Redesigning a minibinder against a dihydrodipicolinate reductase N-terminal domain-containing protein

The target was a dihydrodipicolinate reductase N-terminal domain-containing protein, possibly just one domain of it.

Target sequence: MVGFNRTKVIQWATGSMGRTSMRMVLDHDEMDLVGALVYSDRKAGLDLGEIAKRPETGIKTTRSKADIMAVEADVVIHMPRITLPYEAMVPDVIALLESGKNVISTAGFHWPEAQGEAYANALKEAAIKGGATLAGVGVNPGLVAERLIMSAAAMSVDINEISLFETVDASAMTSGAFVFDLMGLGSDPAKVDIRKGPLAELYSALFSEIFYYCAHHFGSKIAKITPDHKLTLAPKDIHLIPGVIKKGSVAATEWFWTARLENGTDIVLSIIWTADTALHESDKQGHWMLKIKGRPNITMTLDISEPDPDKPPSRALTDAVCAVAINAVPDVIAAPPGLFAFAPIGLGKVKS

Starting minibinder: GDDAEESMESVLPLMRFLKAVLKDFKKHGVQEIEARFFPPLMRLLAKRYSKLKKKGGGDSKEVKELRKEIIKLFEAFNELSEEADEKE

Predicted starting complex, target first:
Amino acid sequence: MVGFNRTKVIQWATGSMGRTSMRMVLDHDEMDLVGALVYSDRKAGLDLGEIAKRPETGIKTTRSKADIMAVEADVVIHMPRITLPYEAMVPDVIALLESGKNVISTAGFHWPEAQGEAYANALKEAAIKGGATLAGVGVNPGLVAERLIMSAAAMSVDINEISLFETVDASAMTSGAFVFDLMGLGSDPAKVDIRKGPLAELYSALFSEIFYYCAHHFGSKIAKITPDHKLTLAPKDIHLIPGVIKKGSVAATEWFWTARLENGTDIVLSIIWTADTALHESDKQGHWMLKIKGRPNITMTLDISEPDPDKPPSRALTDAVCAVAINAVPDVIAAPPGLFAFAPIGLGKVKS
Amino acid sequence: GDDAEESMESVLPLMRFLKAVLKDFKKHGVQEIEARFFPPLMRLLAKRYSKLKKKGGGDSKEVKELRKEIIKLFEAFNELSEEADEKE
Repeated sequence: MVGFNRTKVIQWATGSMGRTSMRMVLDHDEMDLVGALVYSDRKAGLDLGEIAKRPETGIKTTRSKADIMAVEADVVIHMPRITLPYEAMVPDVIALLESGKNVISTAGFHWPEAQGEAYANALKEAAIKGGATLAGVGVNPGLVAERLIMSAAAMSVDINEISLFETVDASAMTSGAFVFDLMGLGSDPAKVDIRKGPLAELYSALFSEIFYYCAHHFGSKIAKITPDHKLTLAPKDIHLIPGVIKKGSVAATEWFWTARLENGTDIVLSIIWTADTALHESDKQGHWMLKIKGRPNITMTLDISEPDPDKPPSRALTDAVCAVAINAVPDVIAAPPGLFAFAPIGLGKVKS
Repeated sequence: GDDAEESMESVLPLMRFLKAVLKDFKKHGVQEIEARFFPPLMRLLAKRYSKLKKKGGGDSKEVKELRKEIIKLFEAFNELSEEADEKE
């Protein structure tokens, strides 16, 4: 009976995103925040309301994972920080699932099958053992391709390509190491190949779960993934906080990954890293351009904006990620034990 | 071989990059657009270190010293994030 019992929620980690999630839970008229794991001594033993800047709850934070496992709860909102050893997150999720708690994570797990059969089966077995469900959620990965593009596909037939382009505005950045060294802005276009840097490896890993999700729902398999890039040159000198991008040097780096499916459909994921958004189709930070080539063609844009002019614009994306996690709670709790991902709405038949 | 050489060559430059960024953040503060990329970059560093540790046997002086430097780096980034969060 939905709505008769309040949902008991644990927050795992209390950084900026975690505290935002805690506020959403505390403000939710059908949820109770019943525990929180913290990583620092300064935050341990504080009232949940104190950390979240909400009224006192009478419940304290803890650094003890064992204490969290002992708390009776329906779901854990899992937003961990990166530590060494790198592998520690997976045992934590397994332990939470085996303790009978559903887990909603923003740190991964969007499509565990993409990481291999043994990996996915270990998580699934833990979930079944505990009678619990694991879901990886977020905006990208998690929603924009998997739910928005793939659901819009219901309006089209003979689809031969879907694509997602994200624009990242570097013009406000203060780190020269980030802008000039990592992203390659200001470089000689004849000498730079961004496909060989650490960001290429990072983006390839991030996009793989999206590709496998989409291939699965198109009823096909990935035949090949091809990385590519495009450089946009500065039409004039561009003055940034860390320095100047000279006319004719690189003003934007655009990263492409194309997954060719065995049925001939392409999935294209792209990120544009730019010193000047006006050089591109998307002229806003966080703007996504979503395209389907089929009958008919479909173009969608997604703009996520901060409604409060006194808050940083980037708060909007934090709120969106947390909202996706909180709003997933009823669906995850209702799902059968195991691995859960939202399916596209009304996906039409695709060629095999 | 090639995997061992790749692991060392991929760890040290990424550490130097993250140290340079940390220096910039201490000087200018953390911008949220910049901060969104640090968890995945730190995760990449941790993966590369784990690969190197397997090749180095885990007990070599160089690998143990590198581990200490990575932990210090992660702690510094976490501290800056928590200090910024507490001011908000």

Every structure and every effect on binding described here is a computer prediction, plausible perhaps, but never measured.

The first mutant, E34M + L44I, was predicted to bind worse than the starting design. Both positions lay in the binder's third helix, where E34 had rested against target M173 and hydrogen-bonded to the backbone of T174 and S175, and L44 had touched target E201. The mutant could not be placed reliably on the target, so its contacts were unknown. Methionine cannot reproduce a carboxylate's hydrogen bonds, a plausible cause, though the isoleucine may have contributed.

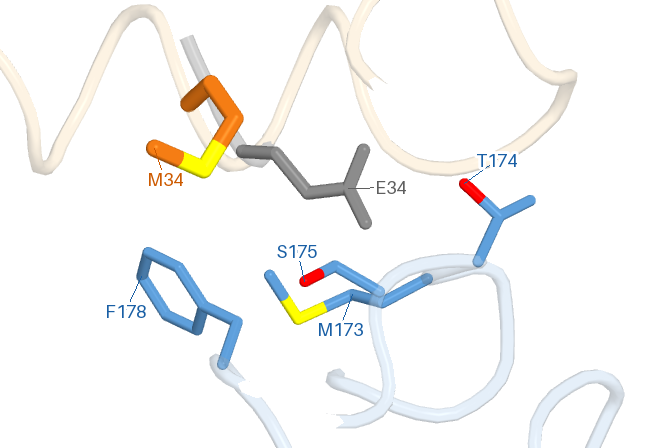
E34M laid onto the earlier pose near target M173, T174, S175 and F178, with the old side chain gray, the new one orange and target residues blue. Dashes in these pictures mark polar contacts in a single prediction; the text goes by what most predictions agree on, which may be fewer bonds.

E34F + K47V was also predicted to bind worse, again without a trustworthy pose. K47, in the third helix, had made no consistent target contact, which casts suspicion on the loss of E34: a phenyl ring offers bulk but no good partner for the target's backbone NH groups. Valine is also a poorer helix former than lysine. The starting sequence remained the working design.

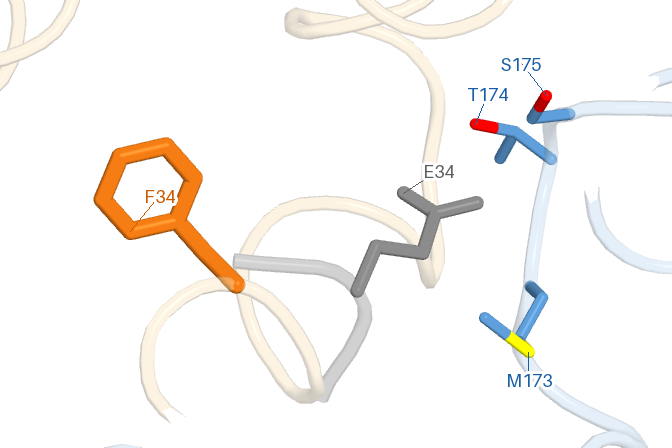
E34F laid onto the earlier pose beside target M173, T174 and S175.

With L41Y + F74Y, the prediction was for weaker binding. Binder L41 in the third helix had leaned on target L202, and F74 in the fourth on target L84. No dependable pose emerged. Both replacements brought a hydroxyl to a greasy contact, and one added considerable bulk, so either could have been responsible.

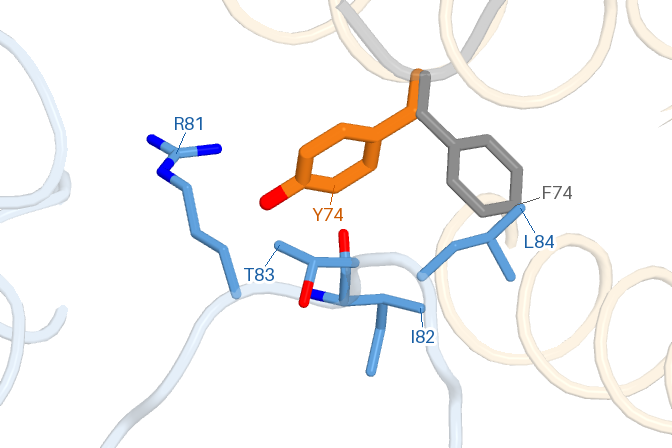
F74Y laid onto the earlier pose near target R81, I82, T83 and L84.

F17L was predicted to bind more tightly and became the working design. In the binder's second helix, the phenylalanine had lain against target A177, F178 and L182. Leucine kept A177 and L182 and touched D181 instead of F178. Elsewhere, binder L14, R36 and L41 gained contacts with target P198, L317 and L199, respectively, while binder F37 lost F178. The smaller side chain, still hydrophobic, may have let the neighboring helices settle more closely.

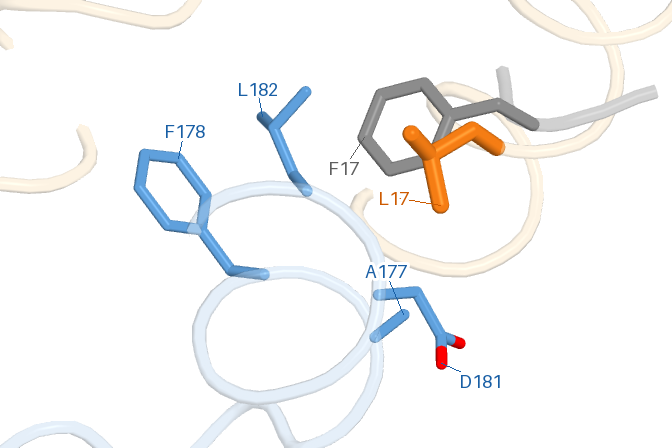
F17L with target A177, F178, D181 and L182.

P39D + A46L, both in the third helix, was predicted to bind about as well as the working design and was not kept. Aspartate sat against target I82, which proline had only grazed, and leucine added I82 to alanine's contact with target Y86. New polar links formed to target R81, K43 and R19, but binder Y49 and I70 lost target L84, and binder K54 lost its salt bridge to target E87. Gains and losses seem to have canceled.

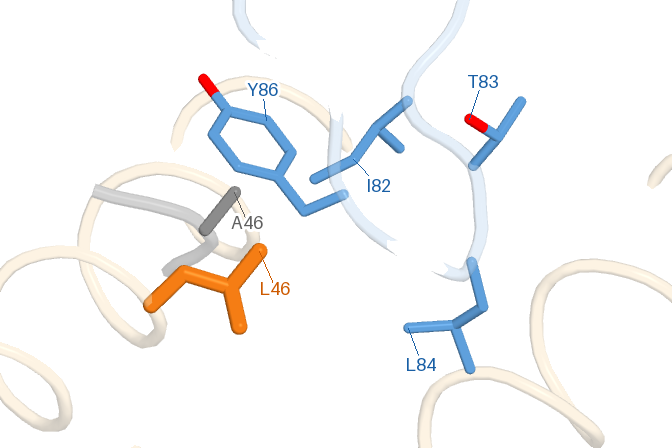
A46L with target I82, T83, L84 and Y86.

Binding was predicted to be better for F37W + E82D, and both replacements were carried forward. In the third helix, tryptophan retained the phenylalanine's contacts with target Y203 and W273 and recovered F178, as might be expected of a broader ring among aromatic neighbors. In the fourth helix, the shorter aspartate kept the glutamate's salt bridges to target R42 and K43 and added one to R81. Either change, or both, could explain the gain.

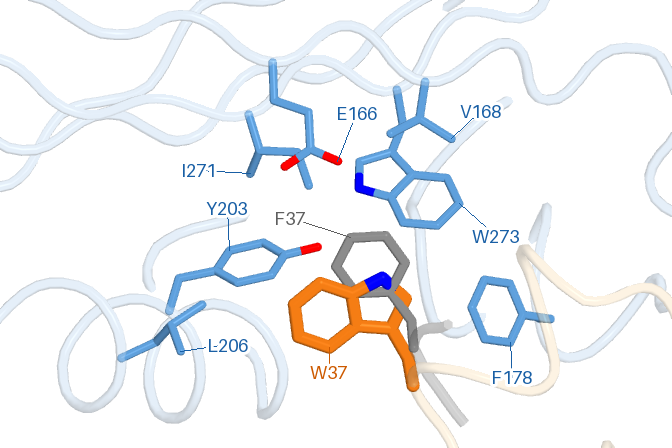
F37W among target E166, V168, F178, Y203, L206, I271 and W273.

E32F + D82G was predicted to bind more weakly. Phenylalanine, at the start of the third helix, added target L317 to the existing contact with S314. Glycine, however, gave up the salt bridges to target R42, K43 and R81, leaving a backbone hydrogen bond to R19. Binder E34 also lost its bond to the backbone of target T174. Removing an acid from this basic patch, and putting flexible glycine in a helix, probably outweighed any extra packing.

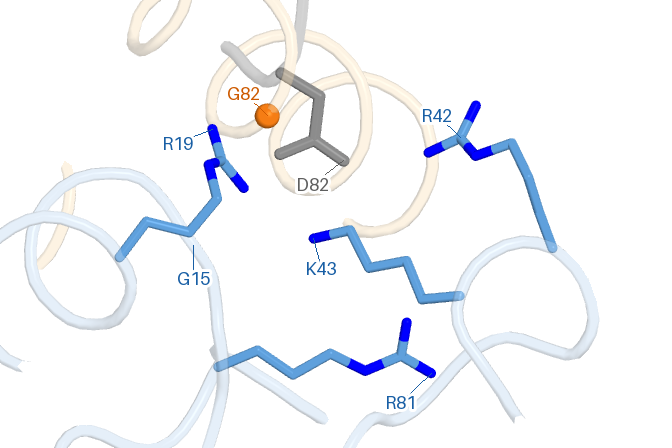
D82G with target G15, R19, R42, K43 and R81.

For A20L + E86D, predicted binding was worse. Position 20, in the second helix, only brushed target A177 with either side chain. In the fourth helix, E86 had formed a salt bridge with target R42 and a backbone hydrogen bond to K53, whereas aspartate paired with target R23. The binder shifted on the target, separating its W37 from target F178 and its D85 from target R19. Those losses may explain the result, though it was unclear which replacement caused the shift.

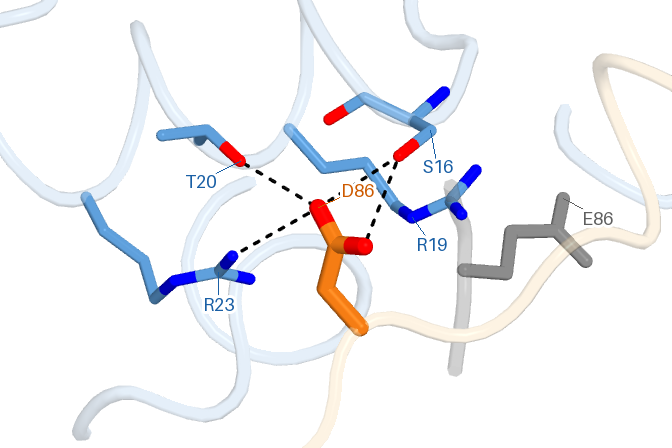
E86D near target S16, R19, T20 and R23, with the old binder laid onto the new pose.

P40L made no real difference to predicted binding, so the proline stayed. Both side chains rested against target L202 from the third helix. Leucine found no additional partner, suggesting that either nonpolar residue sufficed.

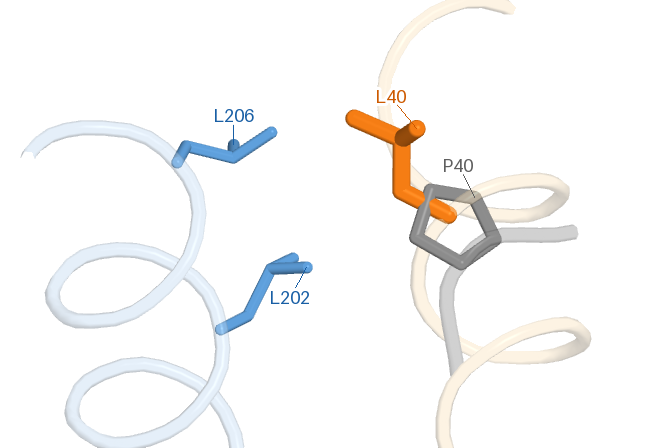
P40L beside target L202 and L206.

The mutant E34R + W37D was predicted to bind worse. Glutamate had been hydrogen-bonded to target T174 and S175 and nestled against M173 and F178; arginine lost all of this and merely skimmed target S16, S314 and T318. Aspartate at 37 still touched target Y203 and W273 and hydrogen-bonded to Y203, but lost F178. Reversing one charge and placing another among aromatic rings both looked costly. Like methionine and phenylalanine, arginine lacks the carboxylate that seemed to suit position 34, although none was tested alone.

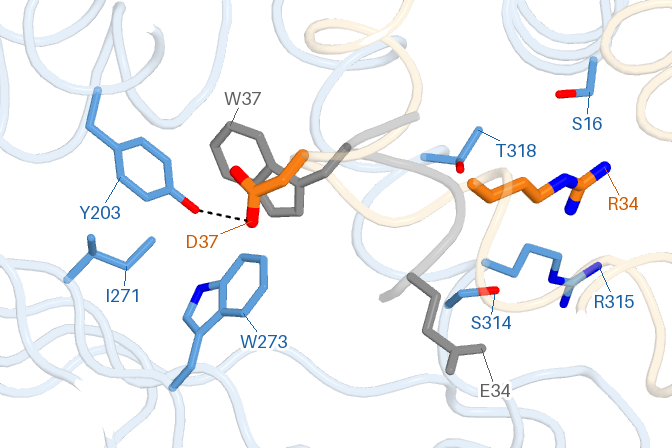
W37D and E34R with target S16, Y203, I271, W273, S314, R315 and T318.

V21M + E32P was predicted to bind better and became the working design. Methionine in the second helix touched target A177 and F178, as valine had, and proline kept the glutamate's contact with target S314. The one addition was a backbone hydrogen bond from binder G29 to target T174, so contacts explained little. Proline often suits a helix's first turn and may have steadied the preceding loop, while flexible methionine may have fitted the hydrophobic surface more comfortably.

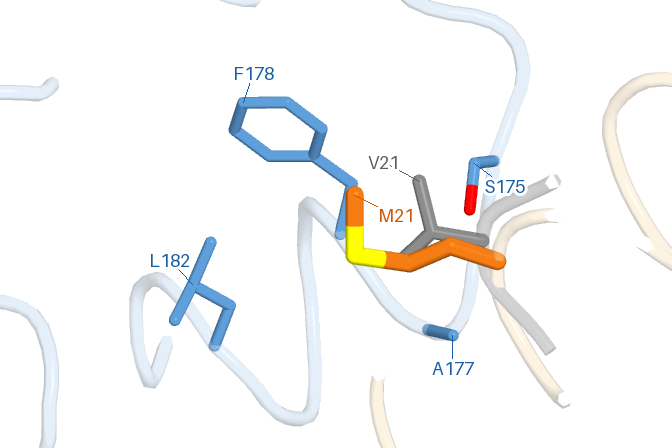
V21M with target S175, A177, F178 and L182.

W37Y + R43K left predicted binding essentially unchanged and was set aside. Tyrosine held on to target F178 and W273 but lost Y203 and I271. Lysine, also in the third helix, kept arginine's contacts with target I82 and Y86 and hydrogen-bonded to Y86 instead of the A107 backbone. Binder N78 lost its bond to target R81, while binder E88 gained one to target K311. Preserving the aromatic ring and the positive charge was apparently enough in this combination.

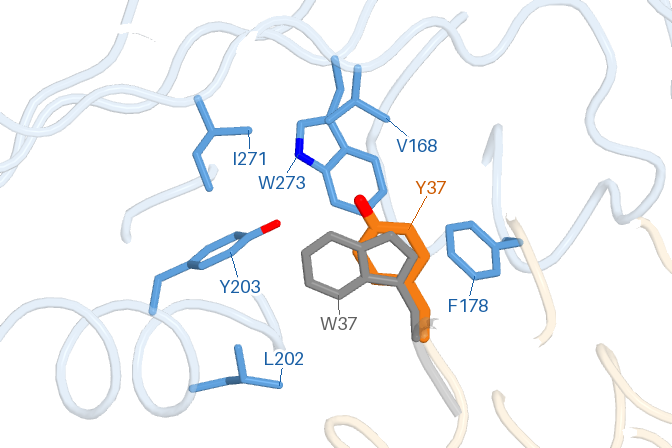
W37Y among target V168, F178, L202, Y203, I271 and W273.

Weaker binding was predicted for D24E + R36M. Glutamate in the second helix reproduced the aspartate's hydrogen bonds to target S175 and the backbone of G176 and A177. Methionine in the third helix still touched target L317 but lacked arginine's hydrogen bonds to T318 and the S314 backbone. Binder S50 also lost its bond to target E87. The missing arginine head group was the likelier cause, though the longer acid could have introduced strain.

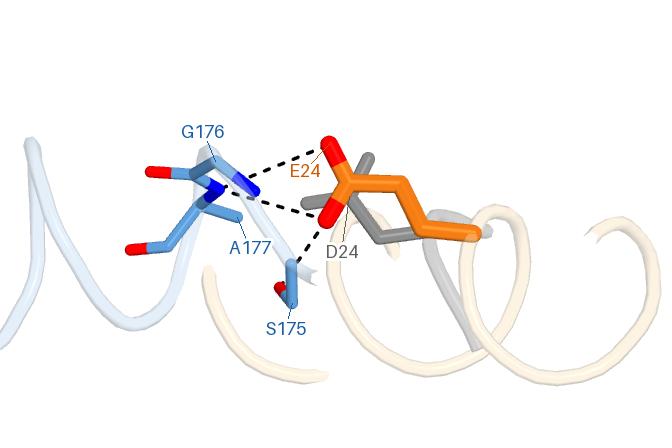
D24E with target S175, G176 and A177.

H28N + Q31H was predicted to bind more tightly, and both replacements entered the working design. At the end of the second helix, histidine had only grazed target T174, whereas asparagine hydrogen-bonded to its backbone and fitted against T174 and I241. In the following loop, histidine settled on target A172 and M173, where glutamine had made slight contact. Binder M21 also reached target L182, and binder W37 reached L199 and L202. Together, a compact amide and a flat ring seem to have matched this target loop more closely.

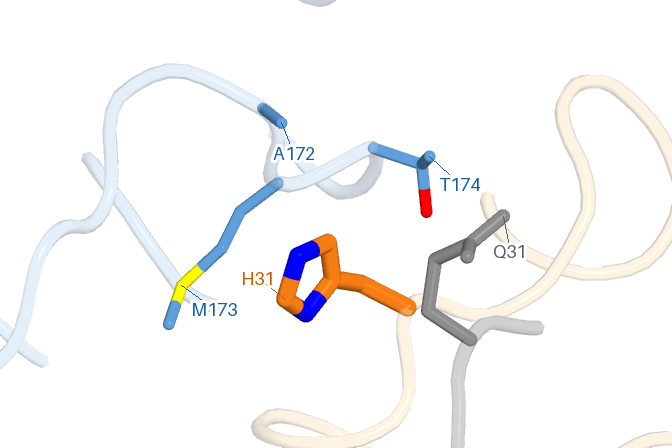
Q31H with target A172, M173 and T174.

E88H was predicted to bind much like the working design and was not adopted. At the binder's C-terminus, both side chains touched target P312, suggesting that the charge mattered little there.

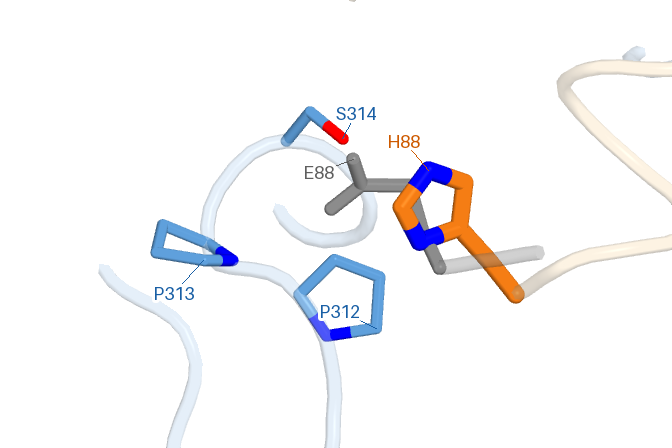
E88H beside target P312, P313 and S314.

The best design was therefore F17L + V21M + H28N + Q31H + E32P + F37W + E82D. It was predicted to bind far better than the starting design, with a confidently modelled interface.

Final sequence: GDDAEESMESVLPLMRLLKAMLKDFKKNGVHPIEARWFPPLMRLLAKRYSKLKKKGGGDSKEVKELRKEIIKLFEAFNELSDEADEKE

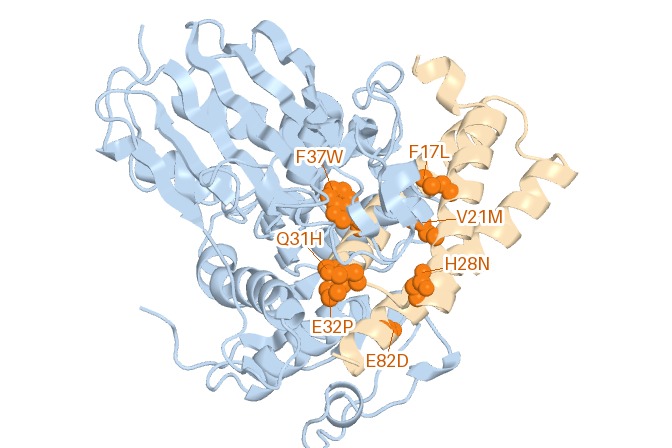
The final complex, with the target pale blue, the binder pale orange and side chains that differ from the start shown as orange spheres.

Taken together, the predictions favored a hydrophobic center surrounded by well-placed polar groups, although most replacements were tested in pairs and only F17L improved predicted binding in isolation. The center called for a large aromatic at binder position 37, tryptophan or perhaps tyrosine, against target F178 and W273, with aliphatic side chains at 17, 21 and 41 covering target A177, L182 and L202. Binder F74 supplied a second nonpolar contact, at target I82 to L84.

Along the target stretch from A172 to A177, the predictions favored hydrogen bonds from binder D24, N28 and E34, with H31 lying alongside and P32 starting the next helix. They also favored keeping arginine at binder position 36, which paired with target E166 in the final model, and an acid at 82 facing target R19, K43 and R81. Binder positions 40 and 88 tolerated the alternatives tried. The changes to avoid, judging by the mutants predicted to bind worse, were removing the carboxylate at 34 or 82, removing the arginine at 36, putting a charge at 37, and introducing tyrosines together at 41 and 74.